# Designing a minibinder against a DUF4348 domain

The target, a DUF4348 domain-containing protein from Mucilaginibacter sp. PPCGB 2223, offers a surface of strands and loops where hydrophobic side chains mingle with charged ones. A helical binder must cover the former without leaving buried charges unpaired. All structures and outcomes here are computational predictions, and real binding may differ.

Target sequence: MMMACNGRHDKTVLSADKSFDAFFQLFKTDSVFQKSRIIFPLKVFTAGDEGESDTKTVTETRMKFIGLFIDKSEKGIVIKKMLSGNKTNIRFQIQDTGFEEEFTFIKINSKWYLSSVTDNSD

Starting binder: NEANREFRNAAEAVRVLREDVAELERQIERLPLLPALRERMERIVLAAKQSLRIVQAQESDDEAANVRAHAAARRNFLKKRDEALAQFREEQRQ

Co-folded model of the target and the binder:
Amino acid sequence: MMMACNGRHDKTVLSADKSFDAFFQLFKTDSVFQKSRIIFPLKVFTAGDEGESDTKTVTETRMKFIGLFIDKSEKGIVIKKMLSGNKTNIRFQIQDTGFEEEFTFIKINSKWYLSSVTDNSD
Amino acid sequence: NEANREFRNAAEAVRVLREDVAELERQIERLPLLPALRERMERIVLAAKQSLRIVQAQESDDEAANVRAHAAARRNFLKKRDEALAQFREEQRQ
């Protein structure tokens, strides 16, 4: 079941960028907000293609909302946040599986946006 | 062997990986697994399901790229599955 932000007030959206954590909570749960905070076409990189990365771009009309950020309390899920000024990388790993996805966010005019996704799974 | 398993489209790749994952789930239920190995196999299943969710959300108009992304996810799953099943067989020799 999708988490819905029914009944959210304008104040929640207006304060979404007070911190990366506030932004990220809304980004994970609200499909309209998520789409409004992705830089399209979204750049997606896949590593491991014989030492070369594969790239694609995803248009706004193609991009689907799926709960990309599952509850971090599940077994073996590791989420690392690396915040540096106007850039935040979220590295999502599952222990001992080779699964690794990295989401890169950038801050533009005081608002956070997803700018790219890198699949480093091996 | 990946040489003869190129997928025609993303939907085929998704179906094949889902079938592979379901088979490992059945093995987790029926094999006499030690707790550590059971947990390892469960994480491998979780990783494959996460990969499907993410790659499907990010499908583009370039179908060949979509297929390559799903094929990569499947190769990673099969590798980890095979390693875990080898560990099971070694534990059975003890």

Each variant modifies the incumbent, the best design so far. Substitutions are always in the binder, and target residues are marked as such.

## 1. L46A and A69L

L46, in helix 2, packs against target I77 and I94; A69, in helix 3, grazes target K56. The variant is predicted to underperform the incumbent badly. A46 scarcely reaches target I94 and L69 only brushes target T46, so lost hydrophobic packing probably goes uncompensated.

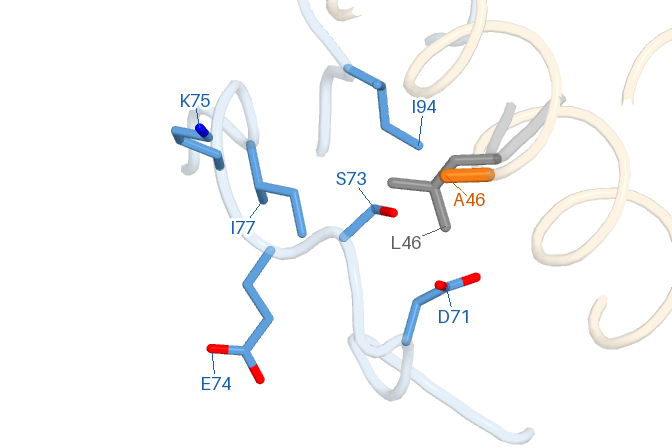
L46A beside target I77 and I94, with the old side chain gray, the new one orange and target residues blue. Dashes in these pictures mark polar contacts in a single prediction; the text goes by what most predictions agree on, which may be fewer bonds.

## 2. R43G and S51F

In helix 2, R43 lies against target I94 and Q95, hydrogen-bonds to the Q95 backbone and pairs with target D96. S51 skims target F99. With these substitutions, predicted binding weakens sharply, and no reliable pose emerges. Glycine may hurt by deleting the polar links and loosening the helix.

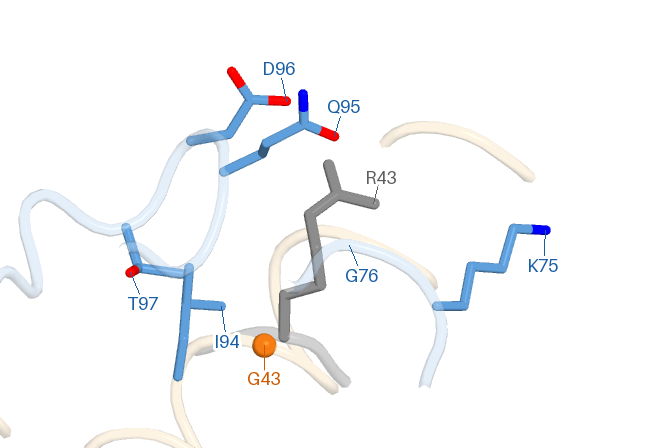
R43G near target I94, Q95 and D96.

## 3. I54V and V55S

Helix 2's I54 rests on target L68, F99 and E101, while V55 hardly meets target K56. The binder ends up binding worse in the model. S55 stays peripheral and the shorter V54 loses target F99, suggesting that reach matters at 54.

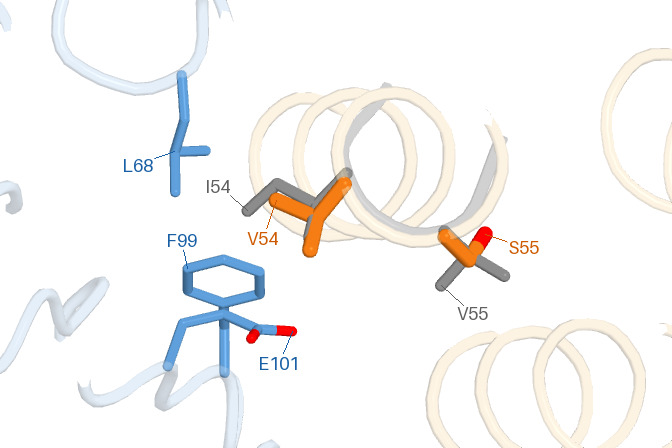
I54V and V55S with target L68, F99 and E101.

## 4. S51W and A57D

S51 grazes target F99. A57, late in helix 2, packs on target K64 and I66 and forms a backbone hydrogen bond with K64. The predicted hold becomes much looser. W51 gains packing on target F99, but the pose shifts and D57 loses alanine's close contacts, perhaps because a carboxylate sits poorly against this loop.

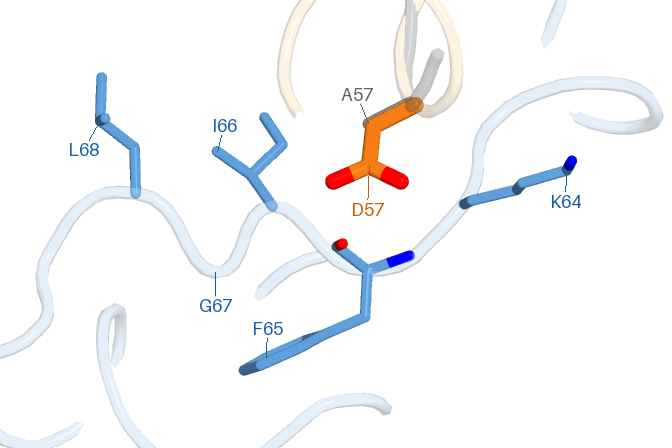
A57D beside target K64, F65 and I66.

## 5. R43I and A47R

R43 bonds to target Q95 and D96; one turn along, A47 nestles among target I94, T97 and F99. This pair is predicted to fall far behind the incumbent, with no dependable pose. Isoleucine has no polar side-chain group, and arginine may crowd alanine's niche.

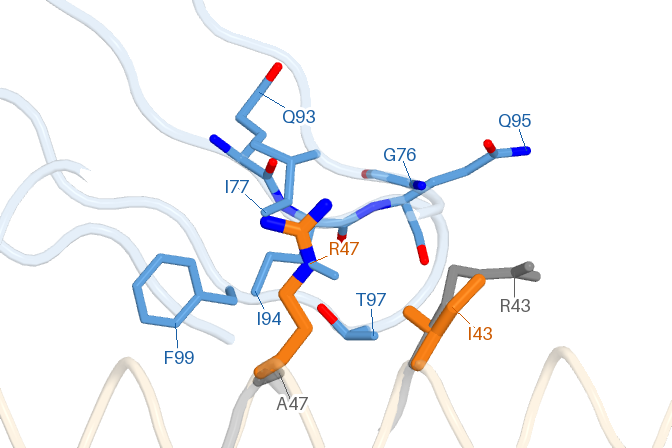
R43I and A47R laid onto the earlier pose, near target I94, Q95, T97 and F99.

## 6. A47T and R68N

A47 touches target I94, T97 and F99, and helix 3's R68 forms a salt bridge with target D54. Once both are replaced, binding is expected to weaken greatly. The model cannot place the binder with confidence; branching at 47 or the missing charge at 68 could be responsible.

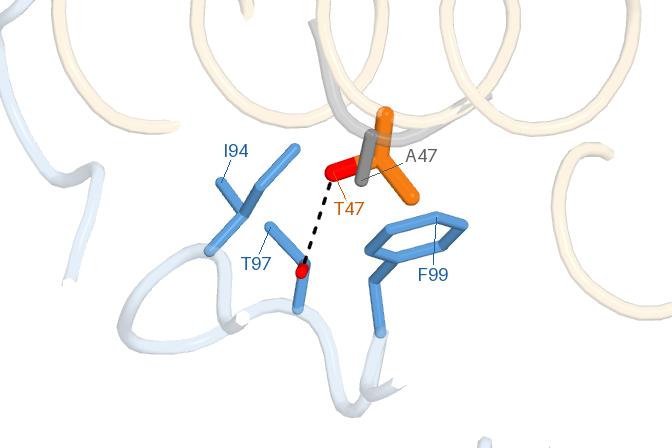
A47T among target I94, T97 and F99.

## 7. R43Y and D61W

R43 pairs with target D96, and D61, in the loop between helices 2 and 3, pairs with target R62. The binder comes out far worse in the prediction, lacking a trustworthy pose. Neutral aromatics cannot make either salt bridge, though their bulk may matter too.

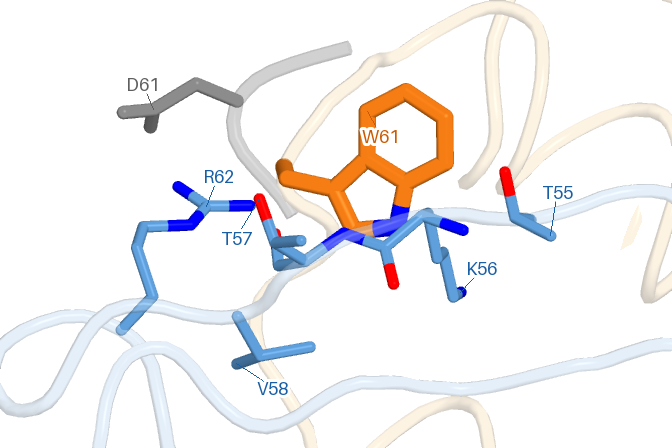
D61W laid onto the earlier pose, near target K56, V58 and R62.

## 8. R53M and A57Q

R53, in helix 2, brushes target G67, and A57 sits against target K64 and I66. The modelled grip is much weaker than the incumbent's. M53 packs on target G67 and L68, and Q57 bonds to the target F65 backbone. However, the K64 backbone bond disappears and binder A47 and I54 lose target F99, suggesting a poorly seated helix.

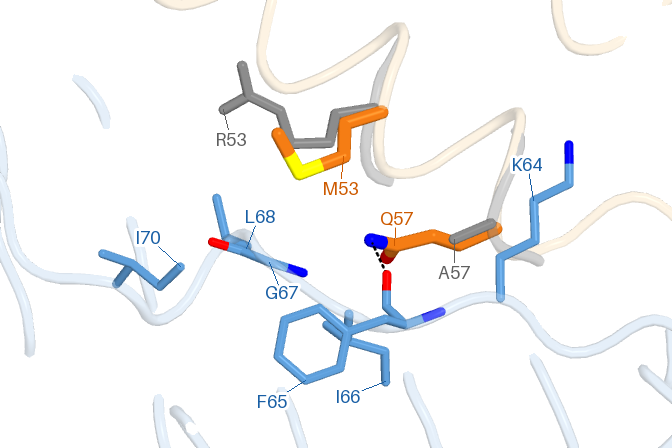
A57Q and R53M along target K64, I66, G67 and L68.

## 9. A57M and D61K

A57 contacts target K64 and I66, while D61 bridges to target R62. The variant is predicted to roughly match the incumbent, which stays. In a shifted pose, M57 reaches target V44, K61 finds no stable partner, and binder R53 pairs with target E101. New contacts apparently offset those lost.

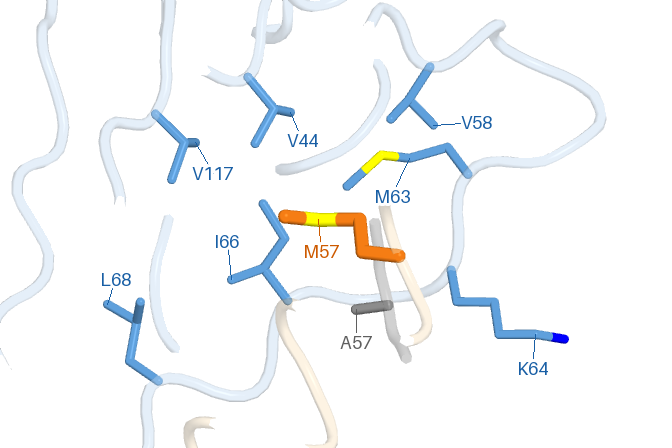
A57M near target V44, M63, K64 and I66.

## 10. R43Q and S60W

R43 engages target I94, Q95 and D96; the backbone of loop residue S60 hydrogen-bonds to target R62. With this pair, predicted binding drops steeply and no credible pose remains. Glutamine may not reproduce arginine's bonds, or tryptophan may distort the loop.

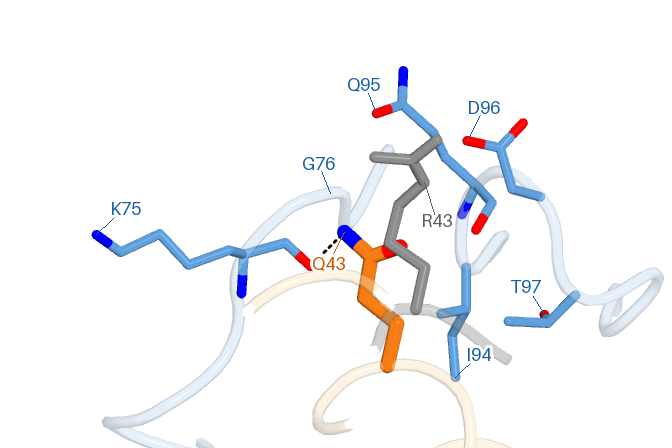
R43Q beside target I94, Q95 and D96.

## 11. R43N and Q56K

R43 bonds to target Q95 and D96, whereas helix 2's Q56 only skims target K64. The binder is expected to bind far worse. The new lysine remains marginal, and N43 keeps only packing on target I94, so the lost polar links are a likely cause.

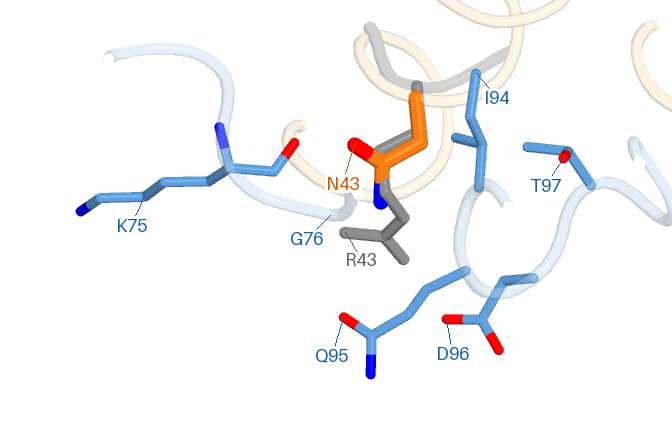
R43N near target I94, Q95 and D96.

## 12. N66L and N76M

In helix 3, N66 grazes target K56 and R62, while N76 bonds to the target S121 backbone and touches target D122. The predicted hold loosens considerably. L66 contributes little, and M76 packs on target G98, F99, S121 and D122 but loses the hydrogen bond. The contacts do not readily explain so large a drop.

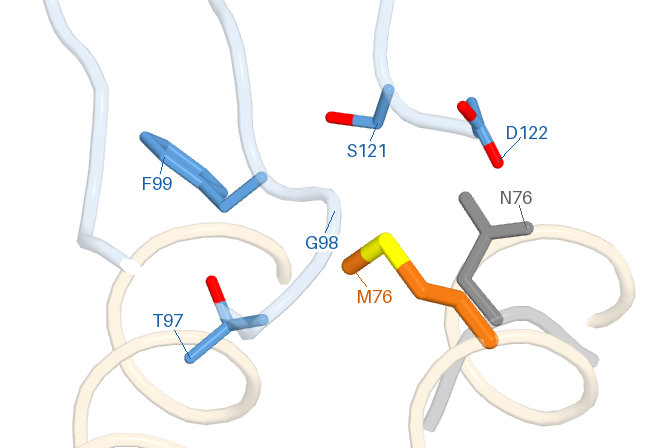
N76M among target G98, F99, S121 and D122.

## 13. Q58P and N66L

Q58 ends helix 2, packing on target V44, M63 and V117 and bonding through its backbone to target K56. N66 lightly touches target K56 and R62. The variant trails the incumbent by a wide predicted margin. The pose shifts, neither new residue keeps a stable contact, and binder A57 and S60 lose their backbone bonds. Proline plausibly distorts the helix end.

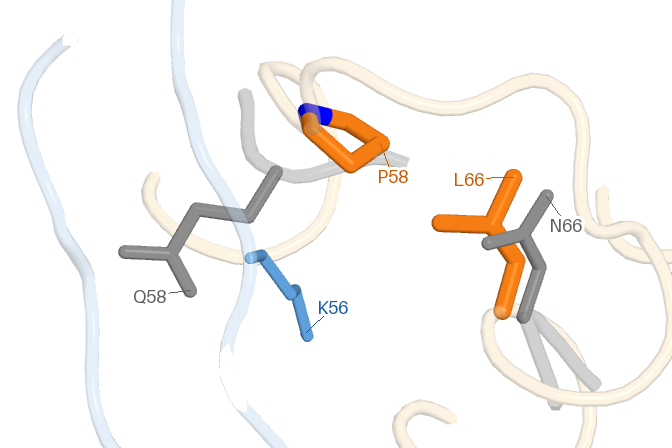
Q58P and N66L near target K56, with the old binder laid onto the new pose.

## 14. S51F and A65E

S51 barely meets target F99, and helix 3's A65 rests on target K56. With both changed, binding is predicted to weaken. F51 packs on target F99, D119 and S121, and E65 still touches target K56, but binder R68 loses target D54. The added acid may disturb that salt bridge.

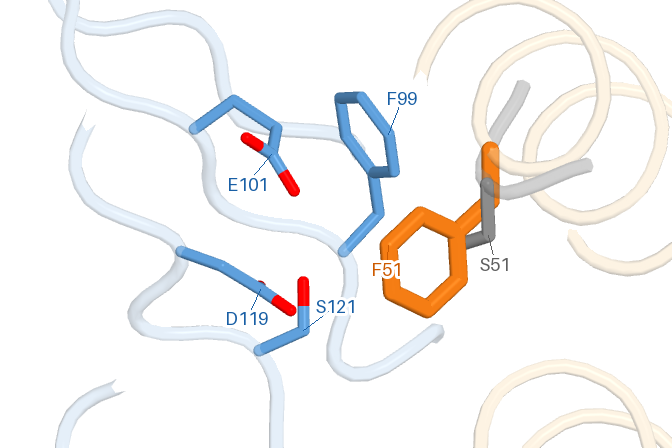
S51F with target F99, D119 and S121.

## 15. A72R and K80Y

In helix 3, A72 has no stable target contact and K80 touches only target T97. The binder ends up binding better in the prediction, and both substitutions carry forward into a new incumbent. R72 pairs with target D119, packs on target T46 and bonds to the backbones of target A47 and S121. Y80 covers target D96, T97 and G98 and hydrogen-bonds to target D122. Both probably help secure helix 3, though their shares are unknown.

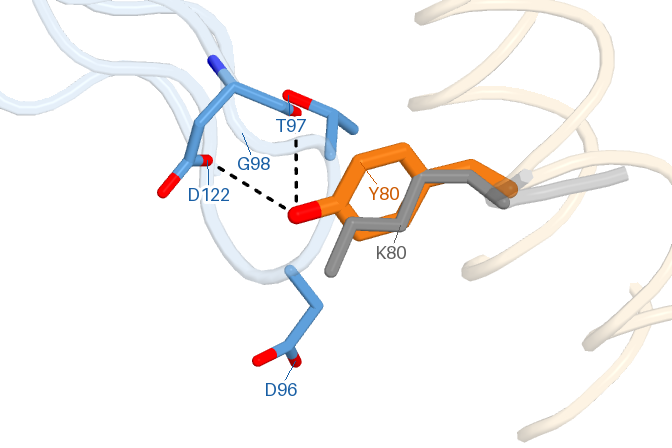
K80Y beside target D96, T97, G98 and D122.

## 16. V55K and Q58M

In the incumbent, V55 has no lasting partner, and Q58 packs on target V44 and M63 and bonds to target K56. The variant is predicted to hold more tightly and becomes the incumbent. K55 bridges target E101 and D119, while M58 keeps glutamine's contacts and adds target F103 and V117. The pair seems to match charge to an acidic patch and a nonpolar chain to a hydrophobic one.

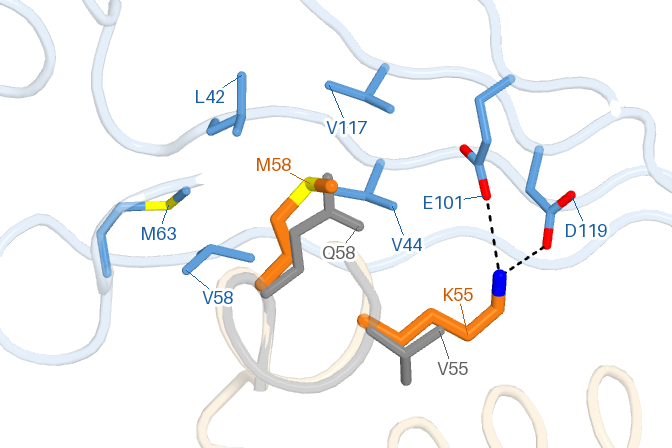
Q58M and V55K with target V44, M63, E101, V117 and D119.

## 17. R43H and A65Q

R43 packs on target G76 and I94 and bonds to target Q95 and D96; A65 touches target K56. The variant is predicted to stand about level with the incumbent, which is retained. H43 hydrogen-bonds to both Q95 and D96, and Q65 adds bonds to target D54 and T55. Hydrogen bonding at 43 may suffice without a salt bridge, although Q65 and the improved background could mask a cost.

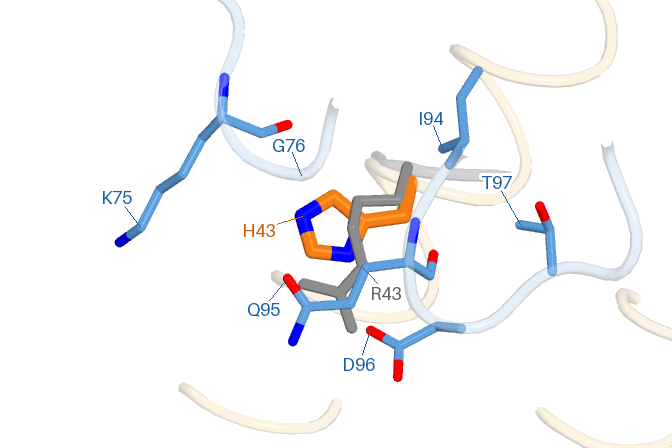
R43H near target G76, Q95 and D96.

## 18. A47K and K79R

A47 fits against target I94, T97 and F99, and helix 3's K79 grazes target D122. With these substitutions, expected binding weakens. K47 bonds to the target T97 and D122 backbones, and R79 pairs with D122. Yet position 47 loses target I94, binder S51 loses target F99 and binder I54 loses target L68. The polar gains seem not to repay the lost packing.

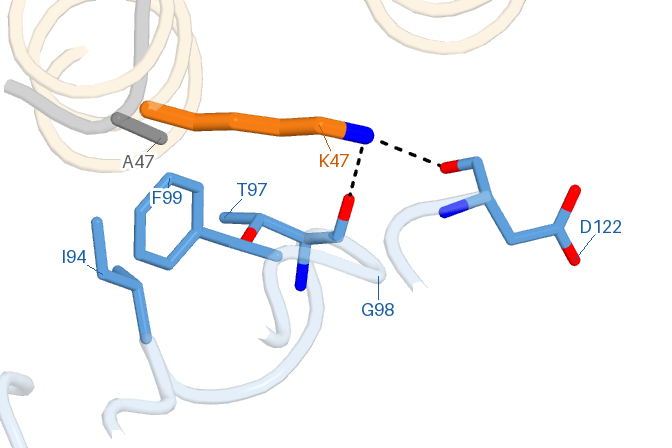
A47K among target I94, T97, F99 and D122.

## 19. L46H and A69K

L46 packs on target I77 and I94, and A69 skims target K56. The binder fares worse in the model. K69 reaches target T46, but binder R72 loses that contact, and H46 hardly touches target I94. A polar ring probably suits the two isoleucines poorly.

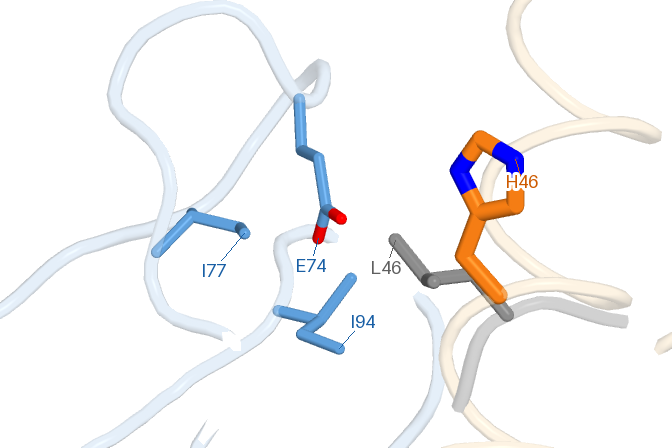
L46H near target E74, I77 and I94.

## The resulting design

The best design is variant 16, carrying V55K, Q58M, A72R and K80Y. It is predicted to bind far better than the starting binder, with a confidently modelled interface.

Final binder: NEANREFRNAAEAVRVLREDVAELERQIERLPLLPALRERMERIVLAAKQSLRIKQAMESDDEAANVRAHARARRNFLKYRDEALAQFREEQRQ

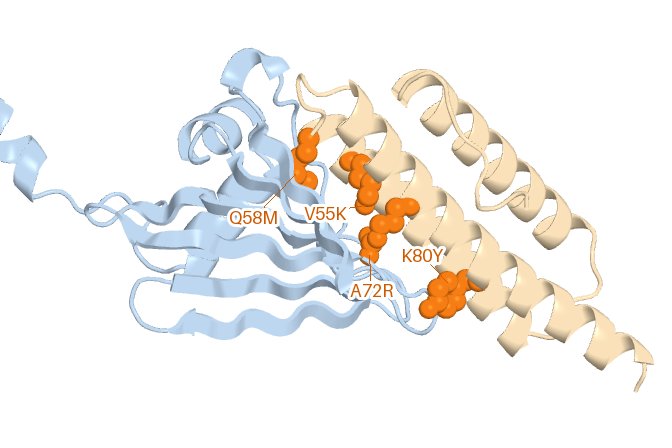
The final complex, with the target pale blue, the binder pale orange and side chains that differ from the start as orange spheres.

## What this target wants

Since substitutions came in pairs, preferences at single positions are inferences. The predictions favor a nonpolar face on helix 2: leucine at 46 against target I77 and I94, a small alanine at 47, isoleucine at 54 reaching target F99, and methionine at 58 against target V44, M63, F103 and V117.

Around that face, they favor polar groups with definite partners. Position 43 should bond to target Q95 and D96, as arginine and histidine do. Positive side chains at 55 and 72 complement target E101 and D119, R68 pairs with target D54, and tyrosine at 80 combines packing with hydrogen bonds to target D122.

The predictions argue against aromatics at 51, aspartate or glutamine at 57, proline at 58, enlarging 47, and giving up existing hydrophobic packing for extra polar contacts.